# Fitting a minibinder to SigE, swap by swap

A lone phenylalanine sits among leucines, isoleucines and acidic residues in one surface patch of SigE, a chaperone from Salmonella typhimurium. That patch was the site for a 94-residue minibinder.

Target sequence: MESLLNRLYDALGLDAPEDEPLLIIDDGIQVYFNESDHTLEMCCPFMPLPDDILTLQHFLRLNYTSAVTIGADADNTALVALYRLPQTSTEEEALTGFELFISNVKQLKEHYA

Starting binder: SNKSKEGKQSLVGGRPSPVQNYTIKLILPLVVLYIAVKENEKYFTEEEKEEIFDSIEELREKAKAAETEEELDEVAEELEELIDYALSILEARQ

Predicted starting complex, target first:
């Protein structure tokens, strides 16, 4: 069965994704995709990781209401937005999730970056 | 990450071609329109919903099949008309 990422790429009019898929859209929004047995993950770094504790606490609180998860990358260099879909999702759910993800990343970049 | 620096069969460095980028820029508003109609179903007749959803599907397929910017310009014009149609219904009945 075709993976959810392949179905998403097809729905976007793109050829098959590469082994370490990255999609760059809208003036450099960099979306990294990662697939596991259960999940399709979308990840986008949107600003350098702040070193100010009050700013970090603000982003932690944003997670209560944000449609996307806000975290730090493994190297502690950037704040990242994350969104995860079950591999059992439909093509329409993947498109909707991708649109929601891009919209939220744009808002984060506009407001904070 | 830097692991994606190698050219792949579908994209060079993760960058869509200009035409592919334009296709994505049309597909995303089509998704927004779909969501807007679904969230406001009570303002649309079943016939209107069927017409709009069929048009969304048609425009998605046209955008994906387009090979030139000119073909996508035509899709963009049709998308604008579809959005105007859906908004006119919402504005009249909300």
């Amino acid at each position: 069965m075709e993976s959810l990422l392949n179905r998403l790429y097809d729905a976007l009019g793109l050829d098959a994704p590469e082994d370490e898929p990255l999609l760059i859209i809208d003036d450099g929004i960099q979306v990294y995709f990662n697939e596991s047995d259960h999940t399709l993950e979308m990840c986008c770094p949107f600003m350098p990781l702040p070193d100010d504790i009050l700013t970090l606490q603000h982003f932690l609180r944003l997670n209560y209401t944000s449609a996307v998860t806000i975290g730090a990358d493994a190297d502690n260099t950037a704040l990242v937005a994350l969104y995860r879909l079950p591999q059992t999702s439909t093509e329409e759910e993947a498109l909707t999730g991708f649109e929601l993800f891009i919209s939220n990343v744009k808002q984060l970049k506009e407001h904070y970056a | 990450s830097n692991k994606s620096k190698e050219g792949k069969q579908s994209l060079v460095g993760g960058r869509p071609s200009p035409v592919q980028n334009y296709t994505i820029k049309l597909i995303l508003p089509l998704v927004v329109l779909y969501i807007a109609v679904k969230e406001n179903e009570k303002y649309f007749t079943e016939e209107e919903k069927e017409e709009i959803f069929d048009s969304i599907e048609e425009l998605r397929e046209k955008a994906k099949a387009a090979e030139t910017e000119e073909e996508l310009d035509e899709v963009a014009e049709e998308l604008e008309e579809l959005i105007d149609y859906a908004l006119s219904i919402l504005e009249a009945r909300q």

Every structure and outcome here is a model's prediction, untested by experiment. Each round altered the best design so far, the incumbent. Swapped residues always belong to the binder.

## Round 1: Gly13 and Asn21

The first swaps were glycine 13 to asparagine, in a loop grazing target Leu22 and Ile24, and asparagine 21 to glutamine, on helix 2 near target Asp26. With both present, predicted binding improved slightly, making this the incumbent. Asn13 kept the same neighbours, while the longer Gln21 brushed target Ile24, Ile25 and Asp26. That reach may have helped, though neither swap was tried alone.

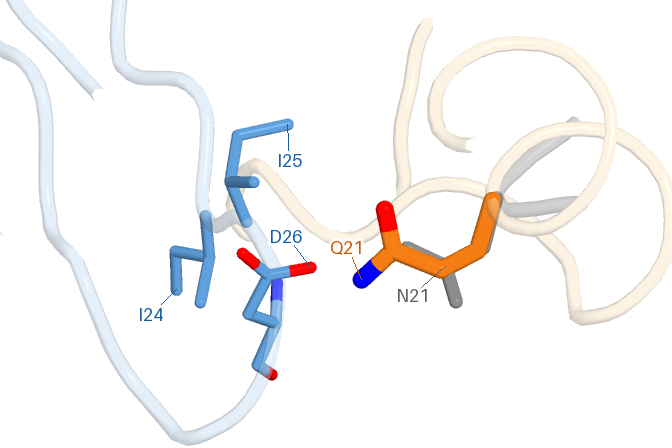
Asparagine 21 to glutamine, with the old side chain gray, the new one orange, and target Ile24, Ile25 and Asp26 blue. Here and below, any dashes link polar atoms that lie close in one sampled model; the description keeps to bonds found in a majority of the models.

## Round 2: Val32

Valine 32 to alanine trimmed a helix 2 residue resting against target Glu99. The variant was predicted to associate slightly more readily and was kept. Ala32 still met Glu99, and binder Val31 and Tyr34 gained contact with target Thr96. Target Glu92 gained a hydrogen bond from Tyr34 but lost its salt bridge to binder Arg60. The smaller side chain perhaps let the helix settle closer.

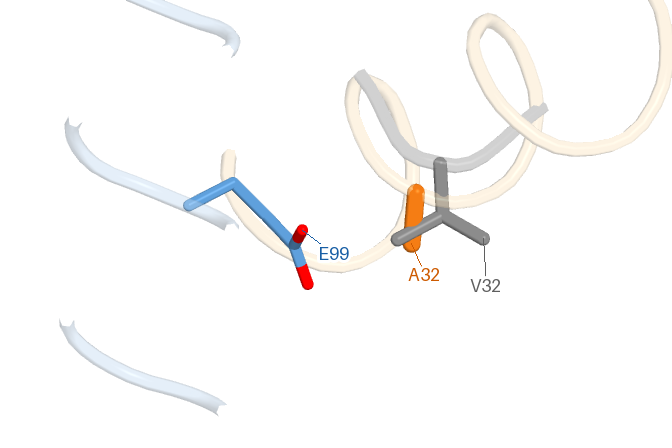
Valine 32 to alanine, beside target Glu99.

## Round 3: Lys8 and Lys64

Lysine 8 to valine changed a loop residue with no steady partner. Lysine 64 to leucine changed a helix 3 residue that lay against target Ala11 and Gly13 and held Asp10 by a salt bridge and a hydrogen bond to its backbone. Here the pair lowered predicted binding and was dropped. Val8 stayed free, and Leu64 only skimmed the target. Losing the charge pairing may have hurt, but Val8 could share the blame.

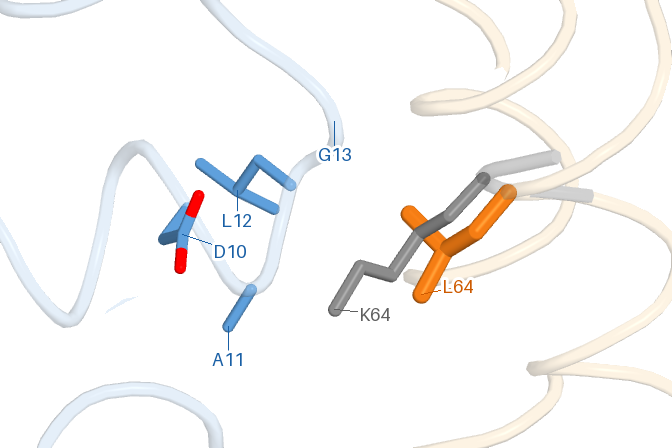
Lysine 64 to leucine, with target Asp10, Ala11, Leu12 and Gly13.

## Round 4: Gln20

Glutamine 20 to valine shortened a helix 2 side chain that leaned on target Leu14. With this swap, modelled binding appeared slightly diminished, so the incumbent stayed. Val20 made only glancing contact with target Gly13 and Leu14, suggesting that reach mattered more here than hydrophobicity.

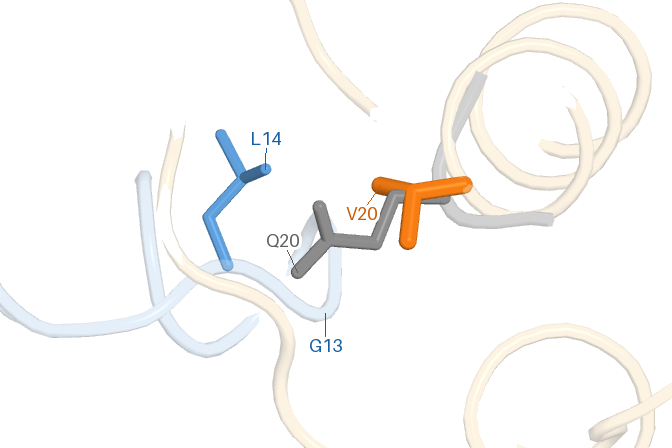
Glutamine 20 to valine, near target Gly13 and Leu14.

## Round 5: Gln9 and Lys64

Glutamine 9 to asparagine, in the loop grazing target Asp15, came with lysine 64 to histidine, at the salt bridge to target Asp10. This variant was predicted to associate far less readily and was discarded. It could not be placed reliably, so no contacts explain the result. Histidine, shorter and mostly uncharged, may have been a poor substitute for lysine.

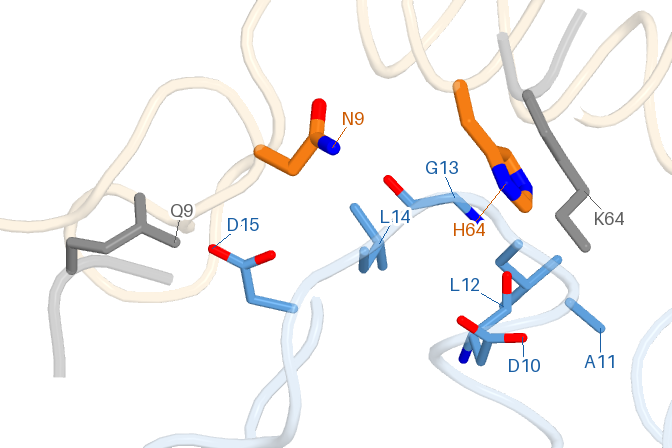
Lysine 64 to histidine and glutamine 9 to asparagine, with target Asp10 through Asp15.

## Round 6: Ser10 and Gln21

The swaps were serine 10 to tyrosine and glutamine 21 to histidine. Loop residue Ser10 had hydrogen-bonded to the backbone of target Asp15, and Gln21 lay against target Ile25. Here predicted binding held about steady, and the incumbent remained. Tyr10 lay along target Ala16, Pro17 and Glu18, while His21 kept Ile25 and bonded to the backbone of target Asp26. The gains may simply have offset the lost bond.

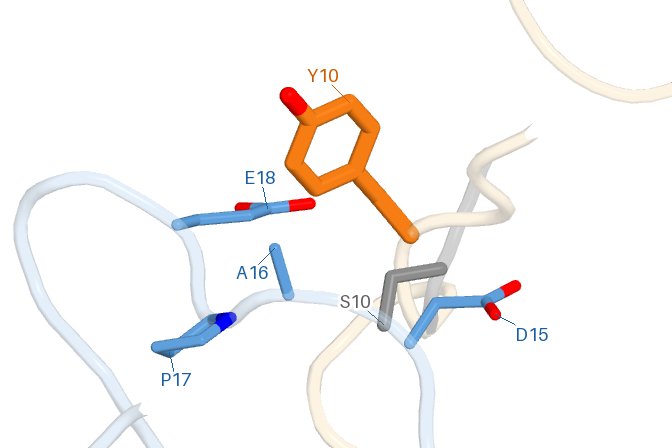
Serine 10 to tyrosine, with target Asp15, Ala16, Pro17 and Glu18.

## Round 7: Ser1, Asn13 and Ile27

This round combined serine 1 to methionine, asparagine 13 to leucine and isoleucine 27 to tryptophan. Ser1 was free, Asn13 brushed target Leu22 and Ile24, and Ile27, on helix 2, sat against target Leu12. With all three present, predicted binding fell sharply, and none was kept. The binder's position became uncertain. Crowding by tryptophan is plausible, but the swaps cannot be separated.

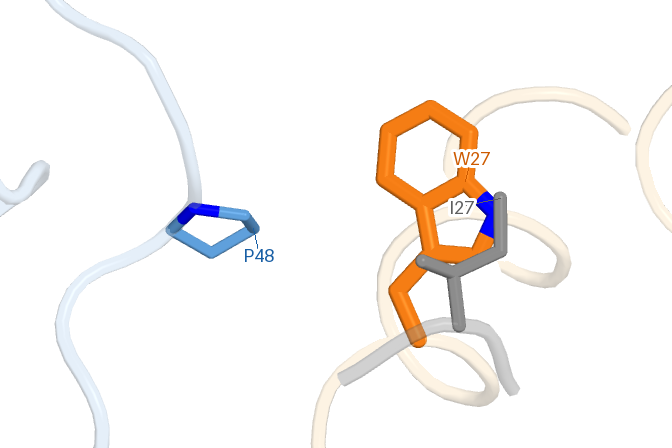
Isoleucine 27 to tryptophan near target Pro48, with the old binder laid onto the new pose.

## Round 8: Lys5

Lysine 5 to asparagine altered a helix 1 residue with no lasting target contact. The variant was expected to associate about as readily as the incumbent, which stayed. Asn5 found no partner either, probably explaining the indifference, although binder Lys8 picked up target Glu18 and Asp19.

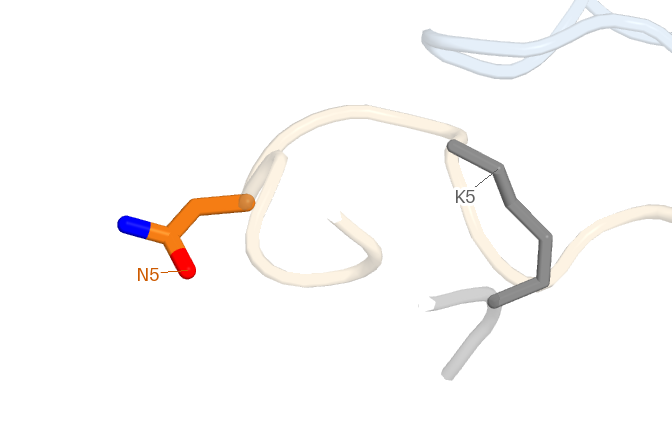
Lysine 5 to asparagine, with the old binder laid onto the new pose and no target residue close enough to draw.

## Round 9: Gln21 and Ile24

Glutamine 21 to isoleucine and isoleucine 24 to serine both fell on helix 2. Both old residues touched target Ile25, and binder Ile24 also met target Leu14. Here the swaps greatly lowered predicted binding and were rejected. No dependable arrangement emerged. Small, polar serine may have left a gap between hydrophobic partners, though Ile21 could also have contributed.

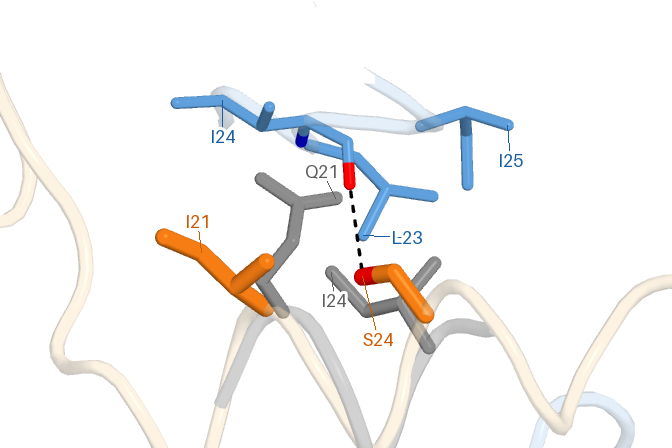
Isoleucine 24 to serine and glutamine 21 to isoleucine near target Leu23, Ile24 and Ile25, with the old binder laid onto the new pose.

## Round 10: Lys5 and Lys64

Lysine 5 to arginine, at the unengaged helix 1 position, accompanied lysine 64 to leucine, at the link to target Asp10. In their presence, modelled binding appeared roughly unaffected, and the incumbent stood. Arg5 formed a salt bridge with target Glu2, and Leu64 nestled against target Leu12. These contacts may have compensated, so Lys64 did not look indispensable.

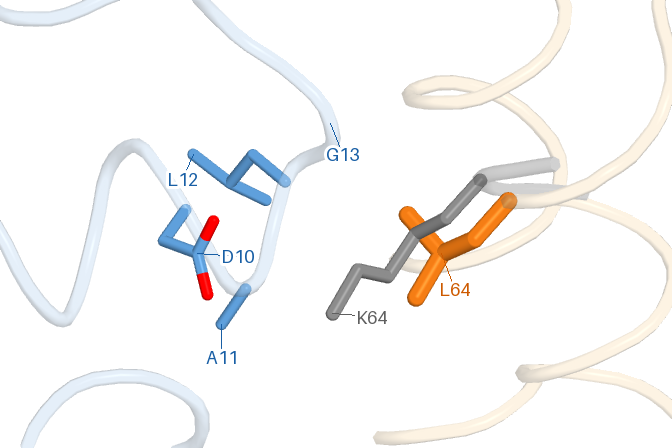
Lysine 64 to leucine, beside target Asp10, Ala11, Leu12 and Gly13.

## Round 11: Ile24 and Lys64

Isoleucine 24 to tryptophan and lysine 64 to tyrosine introduced large rings, the first facing target Leu14 and Ile25, the second Asp10, Ala11 and Gly13. The variant was predicted to associate far less readily and was set aside. It docked differently, with Trp24 on target Phe46, Met47 and Pro48, and Tyr64 bonded to the backbone of target Ala113. One or both rings probably fitted the original site poorly.

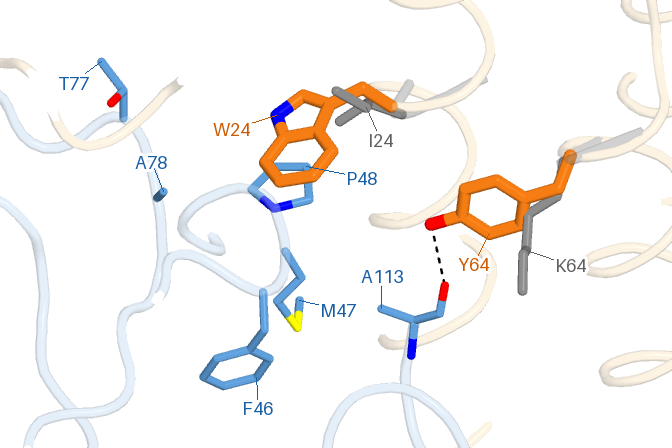
Isoleucine 24 to tryptophan and lysine 64 to tyrosine near target Phe46, Met47, Pro48 and Ala113, with the old binder laid onto the new pose.

## Round 12: Lys5 and Gln21

Lysine 5 to aspartate reversed an unpaired charge, and glutamine 21 to tyrosine enlarged a neighbour of target Ile25. Here predicted binding slipped slightly, so neither was retained. Asp5 stayed free, while Tyr21 kept Ile25 and hydrogen-bonded to target Asp26. However, binder Ile24 lost its own contact with Ile25, which may have outweighed the new bond.

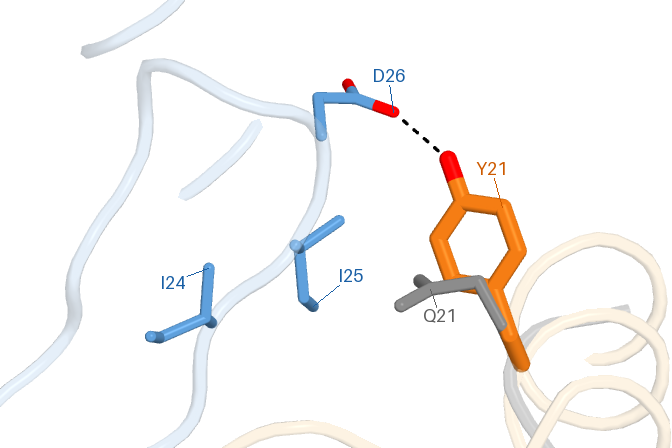
Glutamine 21 to tyrosine, with target Ile24, Ile25 and Asp26.

## Round 13: Lys5 and Ile35

Lysine 5 to arginine returned at the free helix 1 position, alongside isoleucine 35 to serine, where helix 2 met target Thr96 and Leu100. With both present, computed binding appeared slightly enhanced, giving a new incumbent. Arg5 had no steady partner, Ser35 only grazed Thr96, and binder Tyr34 and Arg60 lost interactions. The contacts do not explain this gain.

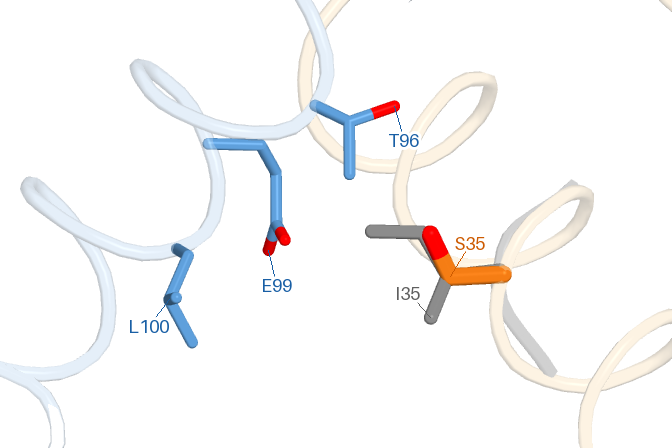
Isoleucine 35 to serine, with target Thr96, Glu99 and Leu100.

## Round 14: Ile24

Isoleucine 24 to histidine changed only the residue lodged against target Leu14 and Ile25. The variant was predicted to associate far less readily, and isoleucine stayed. The binder had no trustworthy placement. As with serine and tryptophan, the likely problem was the loss of a compact, nonpolar fit, and this time no second swap clouded the result.

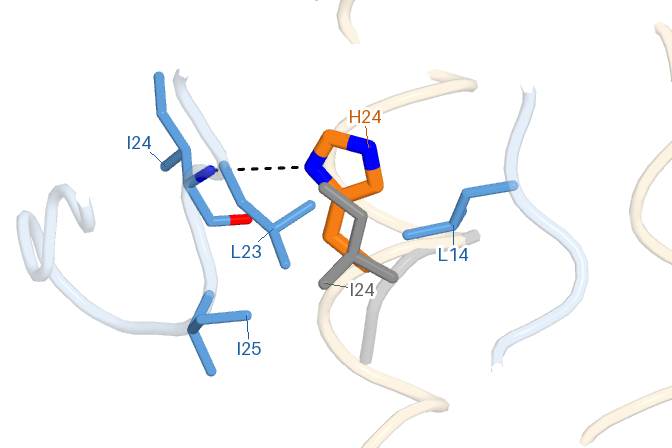
Isoleucine 24 to histidine near target Leu14, Leu23, Ile24 and Ile25, with the old binder laid onto the new pose.

## Round 15: Lys8 and Ser10

Lysine 8 to valine and serine 10 to phenylalanine replaced loop residues that lightly touched target Asp15. Here the pair lowered predicted binding and was dropped. Neither newcomer engaged the target, while binder Ile24 lost target Ile25 and binder Lys64 lost target Ala11. Greasy side chains may suit this acidic stretch poorly.

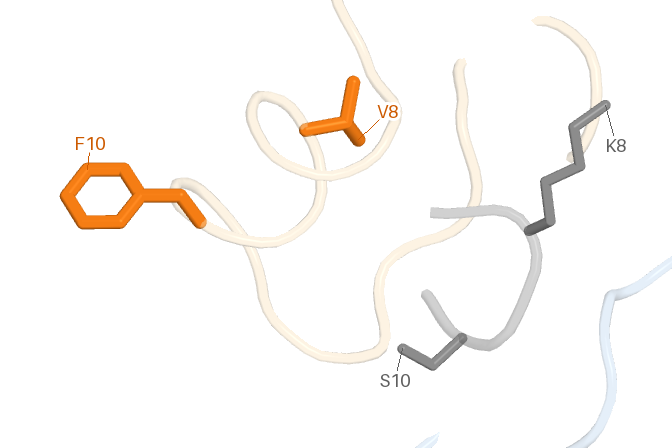
Lysine 8 to valine and serine 10 to phenylalanine, with the old binder laid onto the new pose and no target residue close enough to draw.

## Round 16: Ser10, Pro29 and Val31

The swaps were serine 10 to glycine, proline 29 to glutamate and valine 31 to threonine. Ser10 had grazed target Asp15; on helix 2, Pro29 had no steady partner and Val31 rested on target Leu95 and Glu99. In their presence, predicted binding improved, and all three were kept. Gly10 brushed target Glu18, Glu29 stayed free, and Thr31 retained valine's partners. Binder Ile24 gained target Leu12, and binder Arg60 gained Leu95. Removing a proline may have steadied the helix, but no single swap can claim the credit.

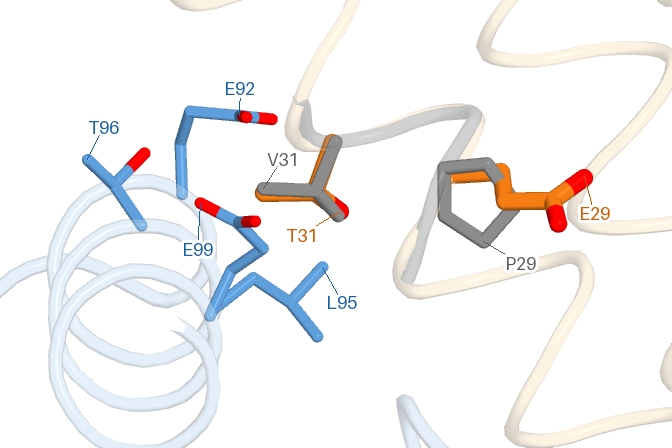
Valine 31 to threonine and proline 29 to glutamate, with target Glu92, Leu95, Thr96 and Glu99.

## What SigE wants from a binder

The round 16 design was best overall, with a confidently modelled interface and far better predicted binding than the start. It carried Arg5, Gly10, Asn13, Gln21, Glu29, Thr31, Ala32 and Ser35.

Final sequence: SNKSREGKQGLVNGRPSPVQQYTIKLILELTALYSAVKENEKYFTEEEKEEIFDSIEELREKAKAAETEEELDEVAEELEELIDYALSILEARQ

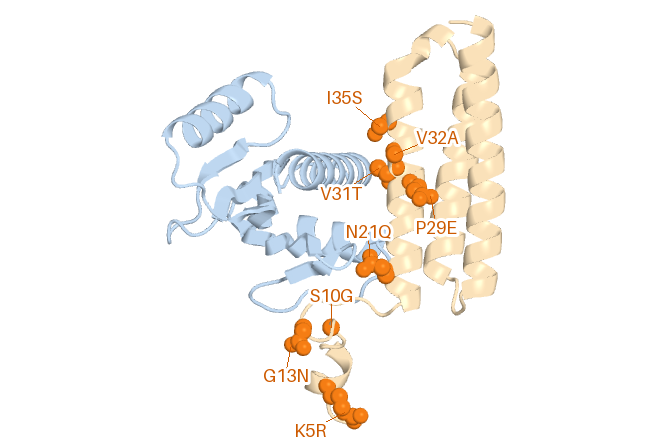
The final complex, with the target pale blue, the binder pale orange, and side chains that differ from the start as orange spheres.

The predictions favored an aliphatic face on helix 2: binder Ile24 against target Leu12, Leu14 and Ile25, binder Ile27 against Leu12, and binder Leu28 against target Glu99, Ile102 and that lone phenylalanine, Phe98. Along the same helix, they favored glutamine's reach at position 20 and small residues, Thr31 and Ala32, facing Glu99.

At the edges, binder Gly14 hydrogen-bonded backbone to backbone with target Ile24, supported by binder Arg15 and Pro16, while binder Tyr34 and Arg60 met target Glu92, the latter through a salt bridge. Like Leu28, these were never varied. Lysine remained the safest choice at position 64, beside target Ala11 and Gly13, although leucine was tolerated in one pairing.

Above all, the predictions argued against polar or bulky replacements for binder Ile24. Less certainly, because the swaps came in combinations, they disfavored rings at positions 27 and 64 and valine at position 8.